# Tuning a nanobody against a Bacteroidaceae DUF4248 protein

The surface this nanobody covers lies mostly at the C-terminal end of its target, a DUF4248 domain-containing protein from Bacteroidaceae. It spans the last helix and the tail beyond it, along with an N-terminal loop and aromatic residues from earlier helical segments.

Target sequence: MKKEEETFAIRTYDKAELASLYCPGREPGAALQNLYRWIRRIPRLTEELNATGYNKYRHCYLKQEVEIIVKYLGEP

Starting nanobody: EVQLVESGGGLVQPGRSLTLSCAASGFGIEFVTMGWYRQAPGKQRELVAAIRRESTKYADSVKGRFTISRDNAKNSIYLQMNSLRPEDTALYYCAAIFPALNLSYWGQGTQVTVSS

A model of the two together, with the target as the first chain:
Amino acid sequence: MKKEEETFAIRTYDKAELASLYCPGREPGAALQNLYRWIRRIPRLTEELNATGYNKYRHCYLKQEVEIIVKYLGEP
Amino acid sequence: EVQLVESGGGLVQPGRSLTLSCAASGFGIEFVTMGWYRQAPGKQRELVAAIRRESTKYADSVKGRFTISRDNAKNSIYLQMNSLRPEDTALYYCAAIFPALNLSYWGQGTQVTVSS
């Protein structure tokens, strides 16, 4: 029988949704601030993200943006 | 830009210990599945130990003798190898595995030889 939530999929996520996967048990706002901090700490991640035309005002990360985040931070 | 550099291999007598180190650059290792694999001549490469977050996994042949660990500050993993046996002789590789990206990175390997 396949476990339904052990496999992380590369797809579009709400930003808070992705952050909560990285920080289970944390309040979503706090998890999101952690994710923002981790992304900012890796300049190459930020550069690559911006090169896709990333819109920081959107409430989600698109599939391509999630791929980039995972490449630098690992899978939640 | 991504690099895994192993060190600590060598020639040791049976029953002795060695510690292998793997320094990663170009990505953060905390949420990555990091592992040690080994390949002896004429054999297939096999998993020795893996670590992800707080979870570890070991091949049955090394349980109780080998310990994998991670130091996030040094962006490094280690393999403490105790009670070494001749059958532990192999080229040991560090690996970083990203299953959802179908991607893996591998180091050059460090030789461990256990012989009288």

Numbering runs sequentially along each chain, with no antibody scheme applied. All structures and outcomes here come from computation, not experiment. Each mutant is built on the current lead, initially the starting nanobody, and every substitution is in the binder.

## Mutant 1: Ala100 to Tyr

In this binder, Ala100 to Tyr is predicted to reduce binding sharply. Ala100, in CDR3, rests against target Ile10 and Glu75 and hydrogen-bonds to that glutamate through its backbone. With tyrosine, no reliable bound arrangement emerges, perhaps because the long, rigid ring does not fit.

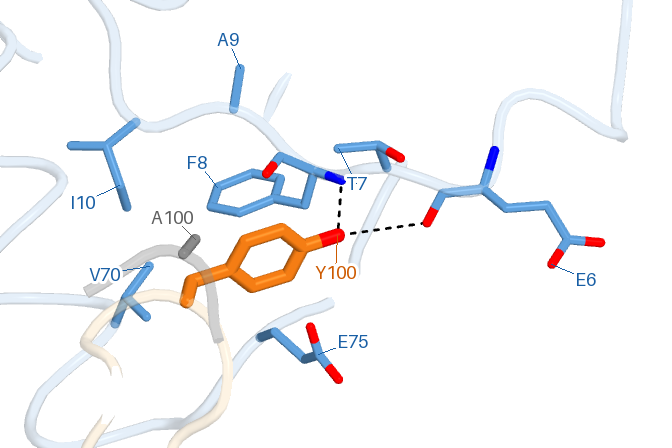
Ala100 to Tyr, with the old side chain gray, the new one orange, and target residues including Phe8, Ile10 and Glu75 blue. In every panel, a dashed line is a polar contact in that particular model; the discussion ignores those that don't recur across predictions.

## Mutant 2: Phe98 to Thr

The modelled interaction of the Phe98 to Thr variant loses much of its strength against the current lead. This CDR3 ring lies on target Lys71 and Gly74, whereas the mutant cannot be placed with confidence. Threonine is probably too small to cover the end of the helix.

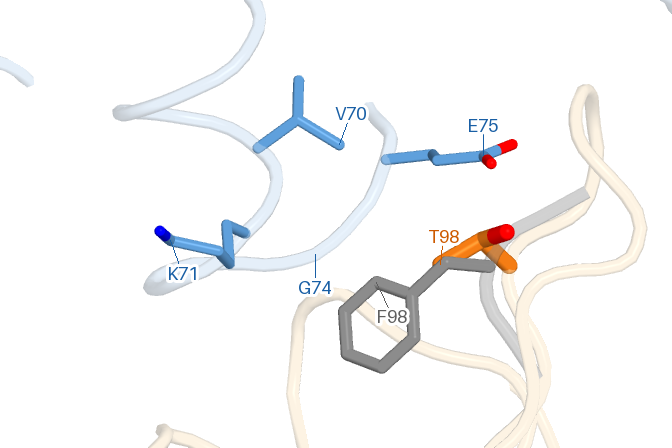
Phe98 to Thr, overlaid on the earlier pose beside target Lys71 and Gly74.

## Mutant 3: Leu101 to Asp

Should the binder carry Leu101 to Asp, its affinity is expected to fall steeply. Leu101 in CDR3 touches target Ile10, Glu67, Val70 and Lys71, and the mutant yields no trustworthy complex. Aspartate likely suffers from bringing a negative charge onto a partly hydrophobic patch beside a glutamate.

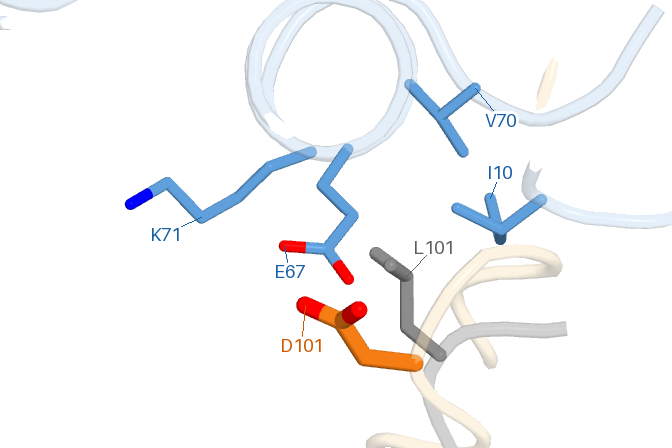
Leu101 to Asp, overlaid on the earlier pose among target Ile10, Glu67, Val70 and Lys71.

## Mutant 4: Arg53 to Lys, Pro99 to His, Ala100 to Leu

In this binder, combining Arg53 to Lys, Pro99 to His and Ala100 to Leu boosts predicted binding. In CDR2, Arg53 only grazes the target, while Lys53 hydrogen-bonds to the backbone of target Pro76. In CDR3, the packing of Pro99 against target Glu75 gives way to a hydrogen bond from the His99 backbone.

Leu100 keeps alanine's contacts and also reaches target Phe8, plausibly filling out a hydrophobic patch. No substitution can take the credit alone, and all three carry forward in the new lead.

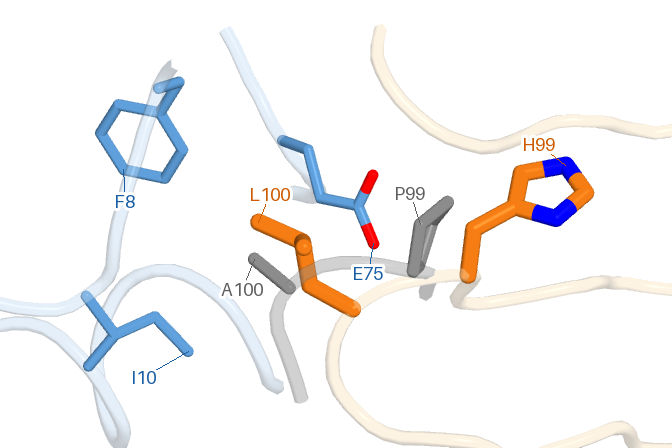
Ala100 to Leu and Pro99 to His beside target Phe8, Ile10 and Glu75.

## Mutant 5: Leu100 to Ser

The interaction made by the Leu100 to Ser variant is computed to be far weaker than the current lead's. Serine still touches target Ile10 and adds hydrogen bonds to target Glu75 and the Phe8 backbone, but gives up leucine's packing against those two residues. Nonpolar coverage seems to be worth more here than extra polar bonds.

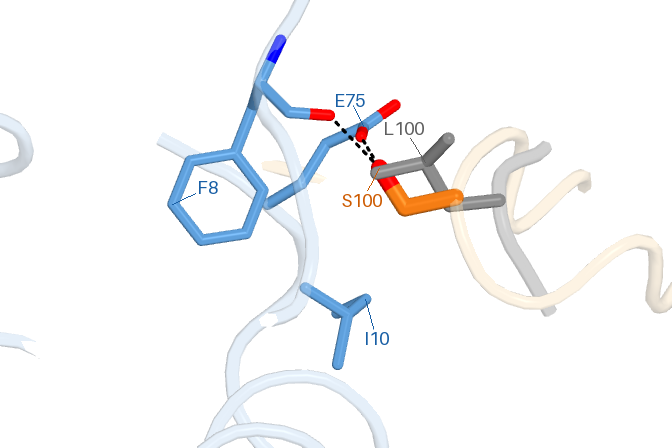
Leu100 to Ser beside target Phe8, Ile10 and Glu75.

## Mutant 6: Phe31 to Tyr, Phe98 to His, Leu101 to Ile

Should the binder carry Phe31 to Tyr, Phe98 to His and Leu101 to Ile, its predicted affinity drops heavily. Phe31 in CDR1 nestles against target Tyr22, Trp38 and Gly74, while binder Phe98 and Leu101 cover the end of the last helix. The mutant has no dependable pose. A buried hydroxyl, a more polar ring or altered branching could each be responsible.

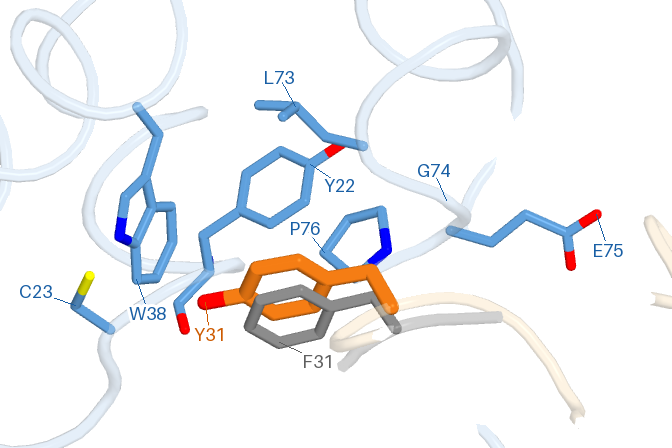
Phe31 to Tyr, overlaid on the earlier pose near target Tyr22, Trp38 and Gly74.

## Mutant 7: Phe98 to Trp

In this binder, Phe98 to Trp is predicted to boost binding. Tryptophan keeps the contact with target Lys71, trades Gly74 for Val70 and Glu75, and hydrogen-bonds to the Val70 backbone. The indole offers a broader face and an NH donor, which probably suit a helix end with exposed carbonyls.

Elsewhere, binder Phe31 gains packing against target Glu75, and the binder's Leu101 backbone bonds to the same residue. Binder Lys53 loses its bond to target Pro76. Trp98 joins the current lead.

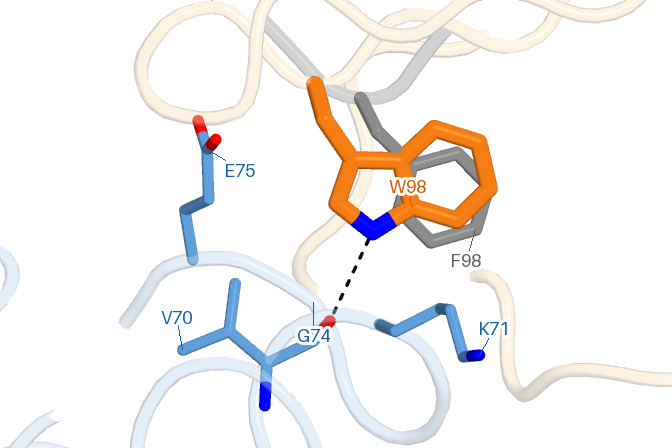
Phe98 to Trp beside target Val70, Lys71, Gly74 and Glu75.

## Mutant 8: Arg52 to Gln

The modelled interaction of the Arg52 to Gln variant falls far below that of the current lead. Arg52 in CDR2 hydrogen-bonds to the backbone of target Glu75 and Pro76. Glutamine leaves the binding mode unresolved, suggesting that the target's tail calls for arginine's reach or positive charge.

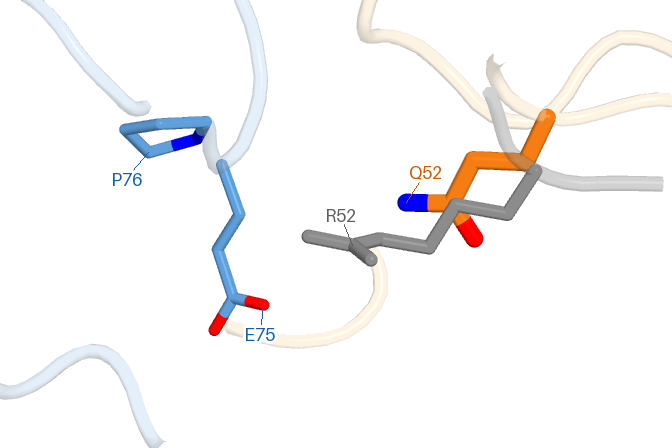
Arg52 to Gln beside target Glu75 and Pro76.

## Mutant 9: Phe27 to Ile

Should the binder carry Phe27 to Ile, its affinity is expected to fall a long way. Both side chains touch target Tyr72 from CDR1, yet target Glu75 loses its packing with binder Phe31 and Trp98 and its bond to the Leu101 backbone. Replacing a flat ring with a branched chain may shift how the nanobody sits.

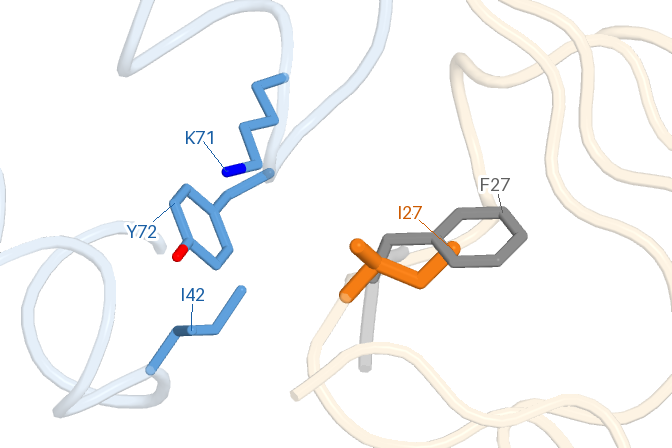
Phe27 to Ile near target Ile42, Lys71 and Tyr72.

## Mutant 10: Phe27 to Tyr

In this binder, Phe27 to Tyr greatly reduces predicted binding. The ring still meets target Tyr72, though the binder's Leu101 backbone loses its bond to target Glu75. That modest change does not readily explain so large a drop.

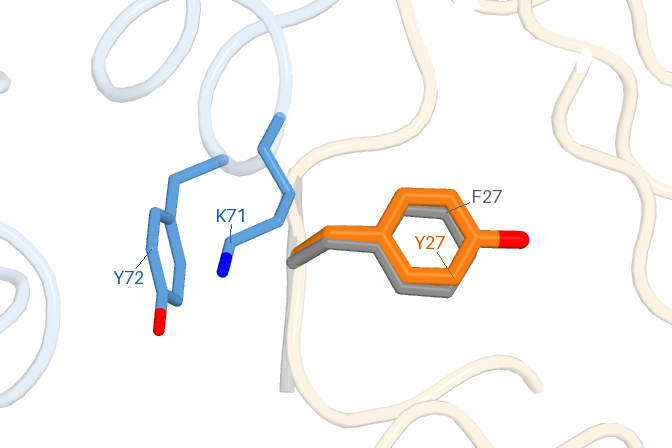
Phe27 to Tyr beside target Lys71 and Tyr72.

## Mutant 11: Arg52 to Val

The interaction made by the Arg52 to Val variant is predicted to be much weaker than the current lead's. No convincing complex emerges. Valine's side chain cannot hydrogen-bond to the backbone of target Glu75 and Pro76, and, like glutamine, it is shorter than arginine and uncharged.

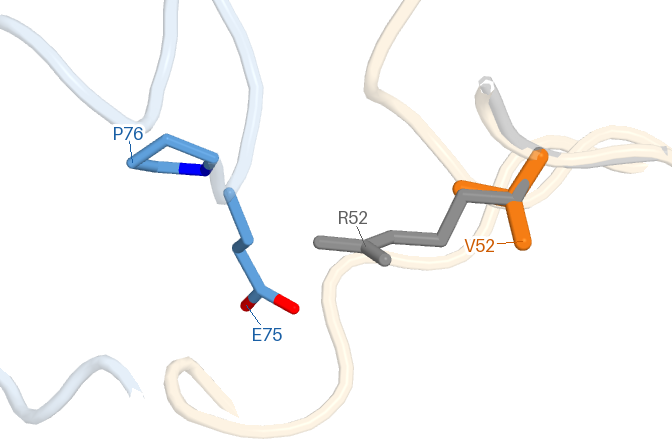
Arg52 to Val, overlaid on the earlier pose beside target Glu75 and Pro76.

## Mutant 12: Phe27 to Pro

Should the binder carry Phe27 to Pro, its computed affinity plunges. The ring that lies against target Tyr72 is gone, and the binder's placement becomes uncertain. Proline may also distort CDR1, where neighbouring Gly28 bonds backbone to backbone with that same tyrosine.

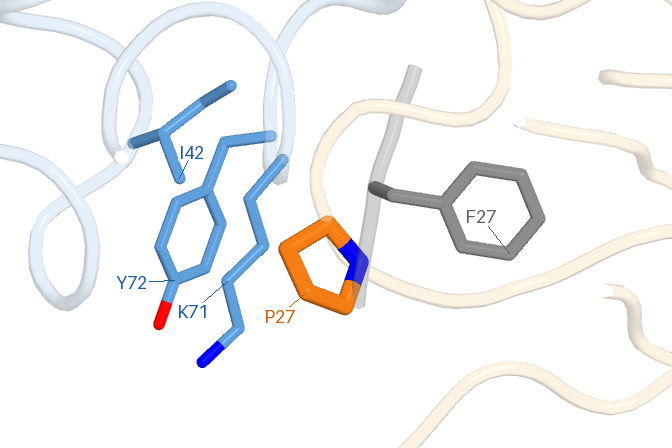
Phe27 to Pro near target Ile42, Lys71 and Tyr72.

## Mutant 13: Gly26 to Ala, Phe27 to Gln, Gly28 to Phe

In this binder, Gly26 to Ala, Phe27 to Gln and Gly28 to Phe together are predicted to reduce binding severely. The original stretch meets target Tyr72 with a glancing touch, ring packing and a backbone hydrogen bond, respectively. The mutant finds no credible fit, possibly through losing the Phe27 ring or glycine's flexibility.

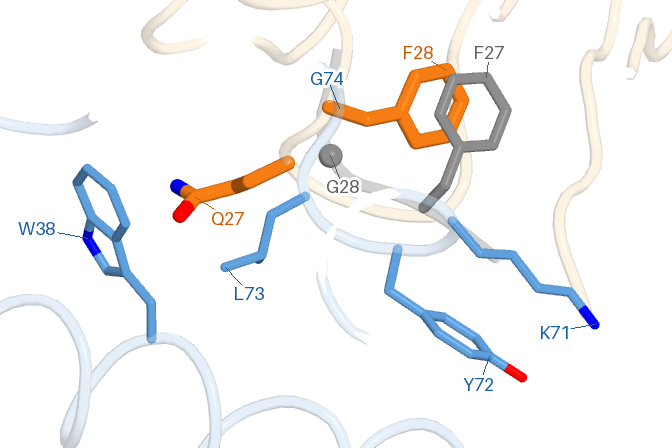
Gly28 to Phe and Phe27 to Gln near target Trp38, Lys71 and Tyr72.

## Mutant 14: Phe27 to Asp, Gly28 to Phe, Trp98 to Asn

The variant with Phe27 to Asp, Gly28 to Phe and Trp98 to Asn loses a great deal of predicted strength against the current lead. It cannot be positioned reliably. Small polar residues replace the rings covering target Val70, Lys71 and Tyr72, which likely strips packing from the helix, although the individual effects cannot be separated.

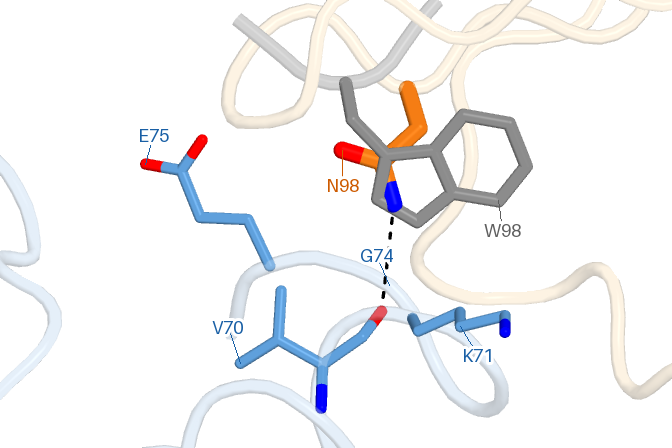
Trp98 to Asn beside target Val70, Lys71, Gly74 and Glu75.

## Mutant 15: Gly28 to Thr, Trp98 to Tyr, Leu100 to Ala

Should the binder carry Gly28 to Thr, Trp98 to Tyr and Leu100 to Ala, its affinity is expected to fall sharply. Thr28 adds a hydrogen bond to the backbone of target Tyr72. Tyr98 bonds to the target backbone at Lys71 instead of Val70 and stops packing against Glu75.

Ala100 no longer reaches target Phe8, and binder Phe31 loses packing with target Glu75 and Pro76. The combined loss of close contact probably outweighs the added bond.

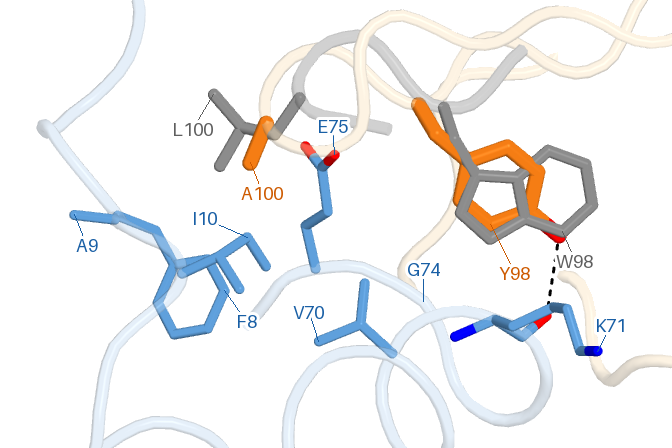
Trp98 to Tyr and Leu100 to Ala among target Phe8, Ile10, Val70, Lys71 and Glu75.

## Mutant 16: Gly26 to Phe

In this binder, Gly26 to Phe leaves predicted binding about the same. Gly26 in CDR1 only brushes target Tyr72, while phenylalanine reaches target Arg44. This apparently peripheral contact brings no clear benefit, so the current lead keeps glycine.

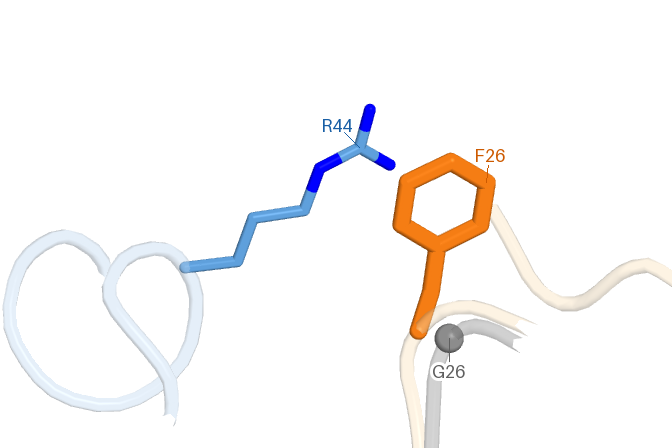
Gly26 to Phe beside target Arg44.

## The resulting design and what the target wants

The best design is mutant 7, which carries Arg53 to Lys, Phe98 to Trp, Pro99 to His and Ala100 to Leu. It is predicted to bind far better than the starting nanobody, with moderate confidence in the modelled interface.

Final sequence: EVQLVESGGGLVQPGRSLTLSCAASGFGIEFVTMGWYRQAPGKQRELVAAIRKESTKYADSVKGRFTISRDNAKNSIYLQMNSLRPEDTALYYCAAIWHLLNLSYWGQGTQVTVSS

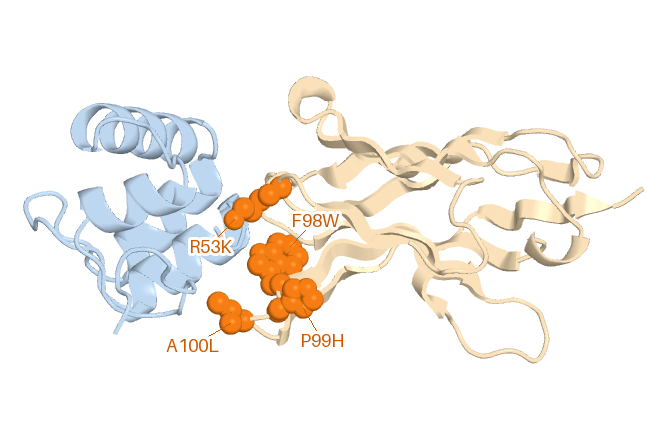
The whole final complex, with the target pale blue, the binder pale orange and side chains that differ from the start shown as orange spheres.

The predictions favor a hydrophobic CDR3, with Trp98 and Leu101 over target Val70 and Lys71, and Leu100 against target Phe8 and Ile10. The binder backbone from 99 to 101 supplies hydrogen bonds to target Glu75. Lys53 and His99 accompany an improvement, but their individual value is untested.

Outside CDR3, they favor keeping Arg52 for the backbone of the target's tail and Phe27 against target Tyr72. Binder Gly28 bonds to that tyrosine's backbone and binder Phe31 covers target Tyr22 and Trp38, though neither is varied alone.

The changes to avoid, by these predictions, are small polar or charged residues at 98, 100 and 101, tyrosine at 100, shorter neutral residues at 52, and even conservative replacements at 27. Extra hydrogen bonds appear to be a poor trade on this surface when they cost well-fitted packing.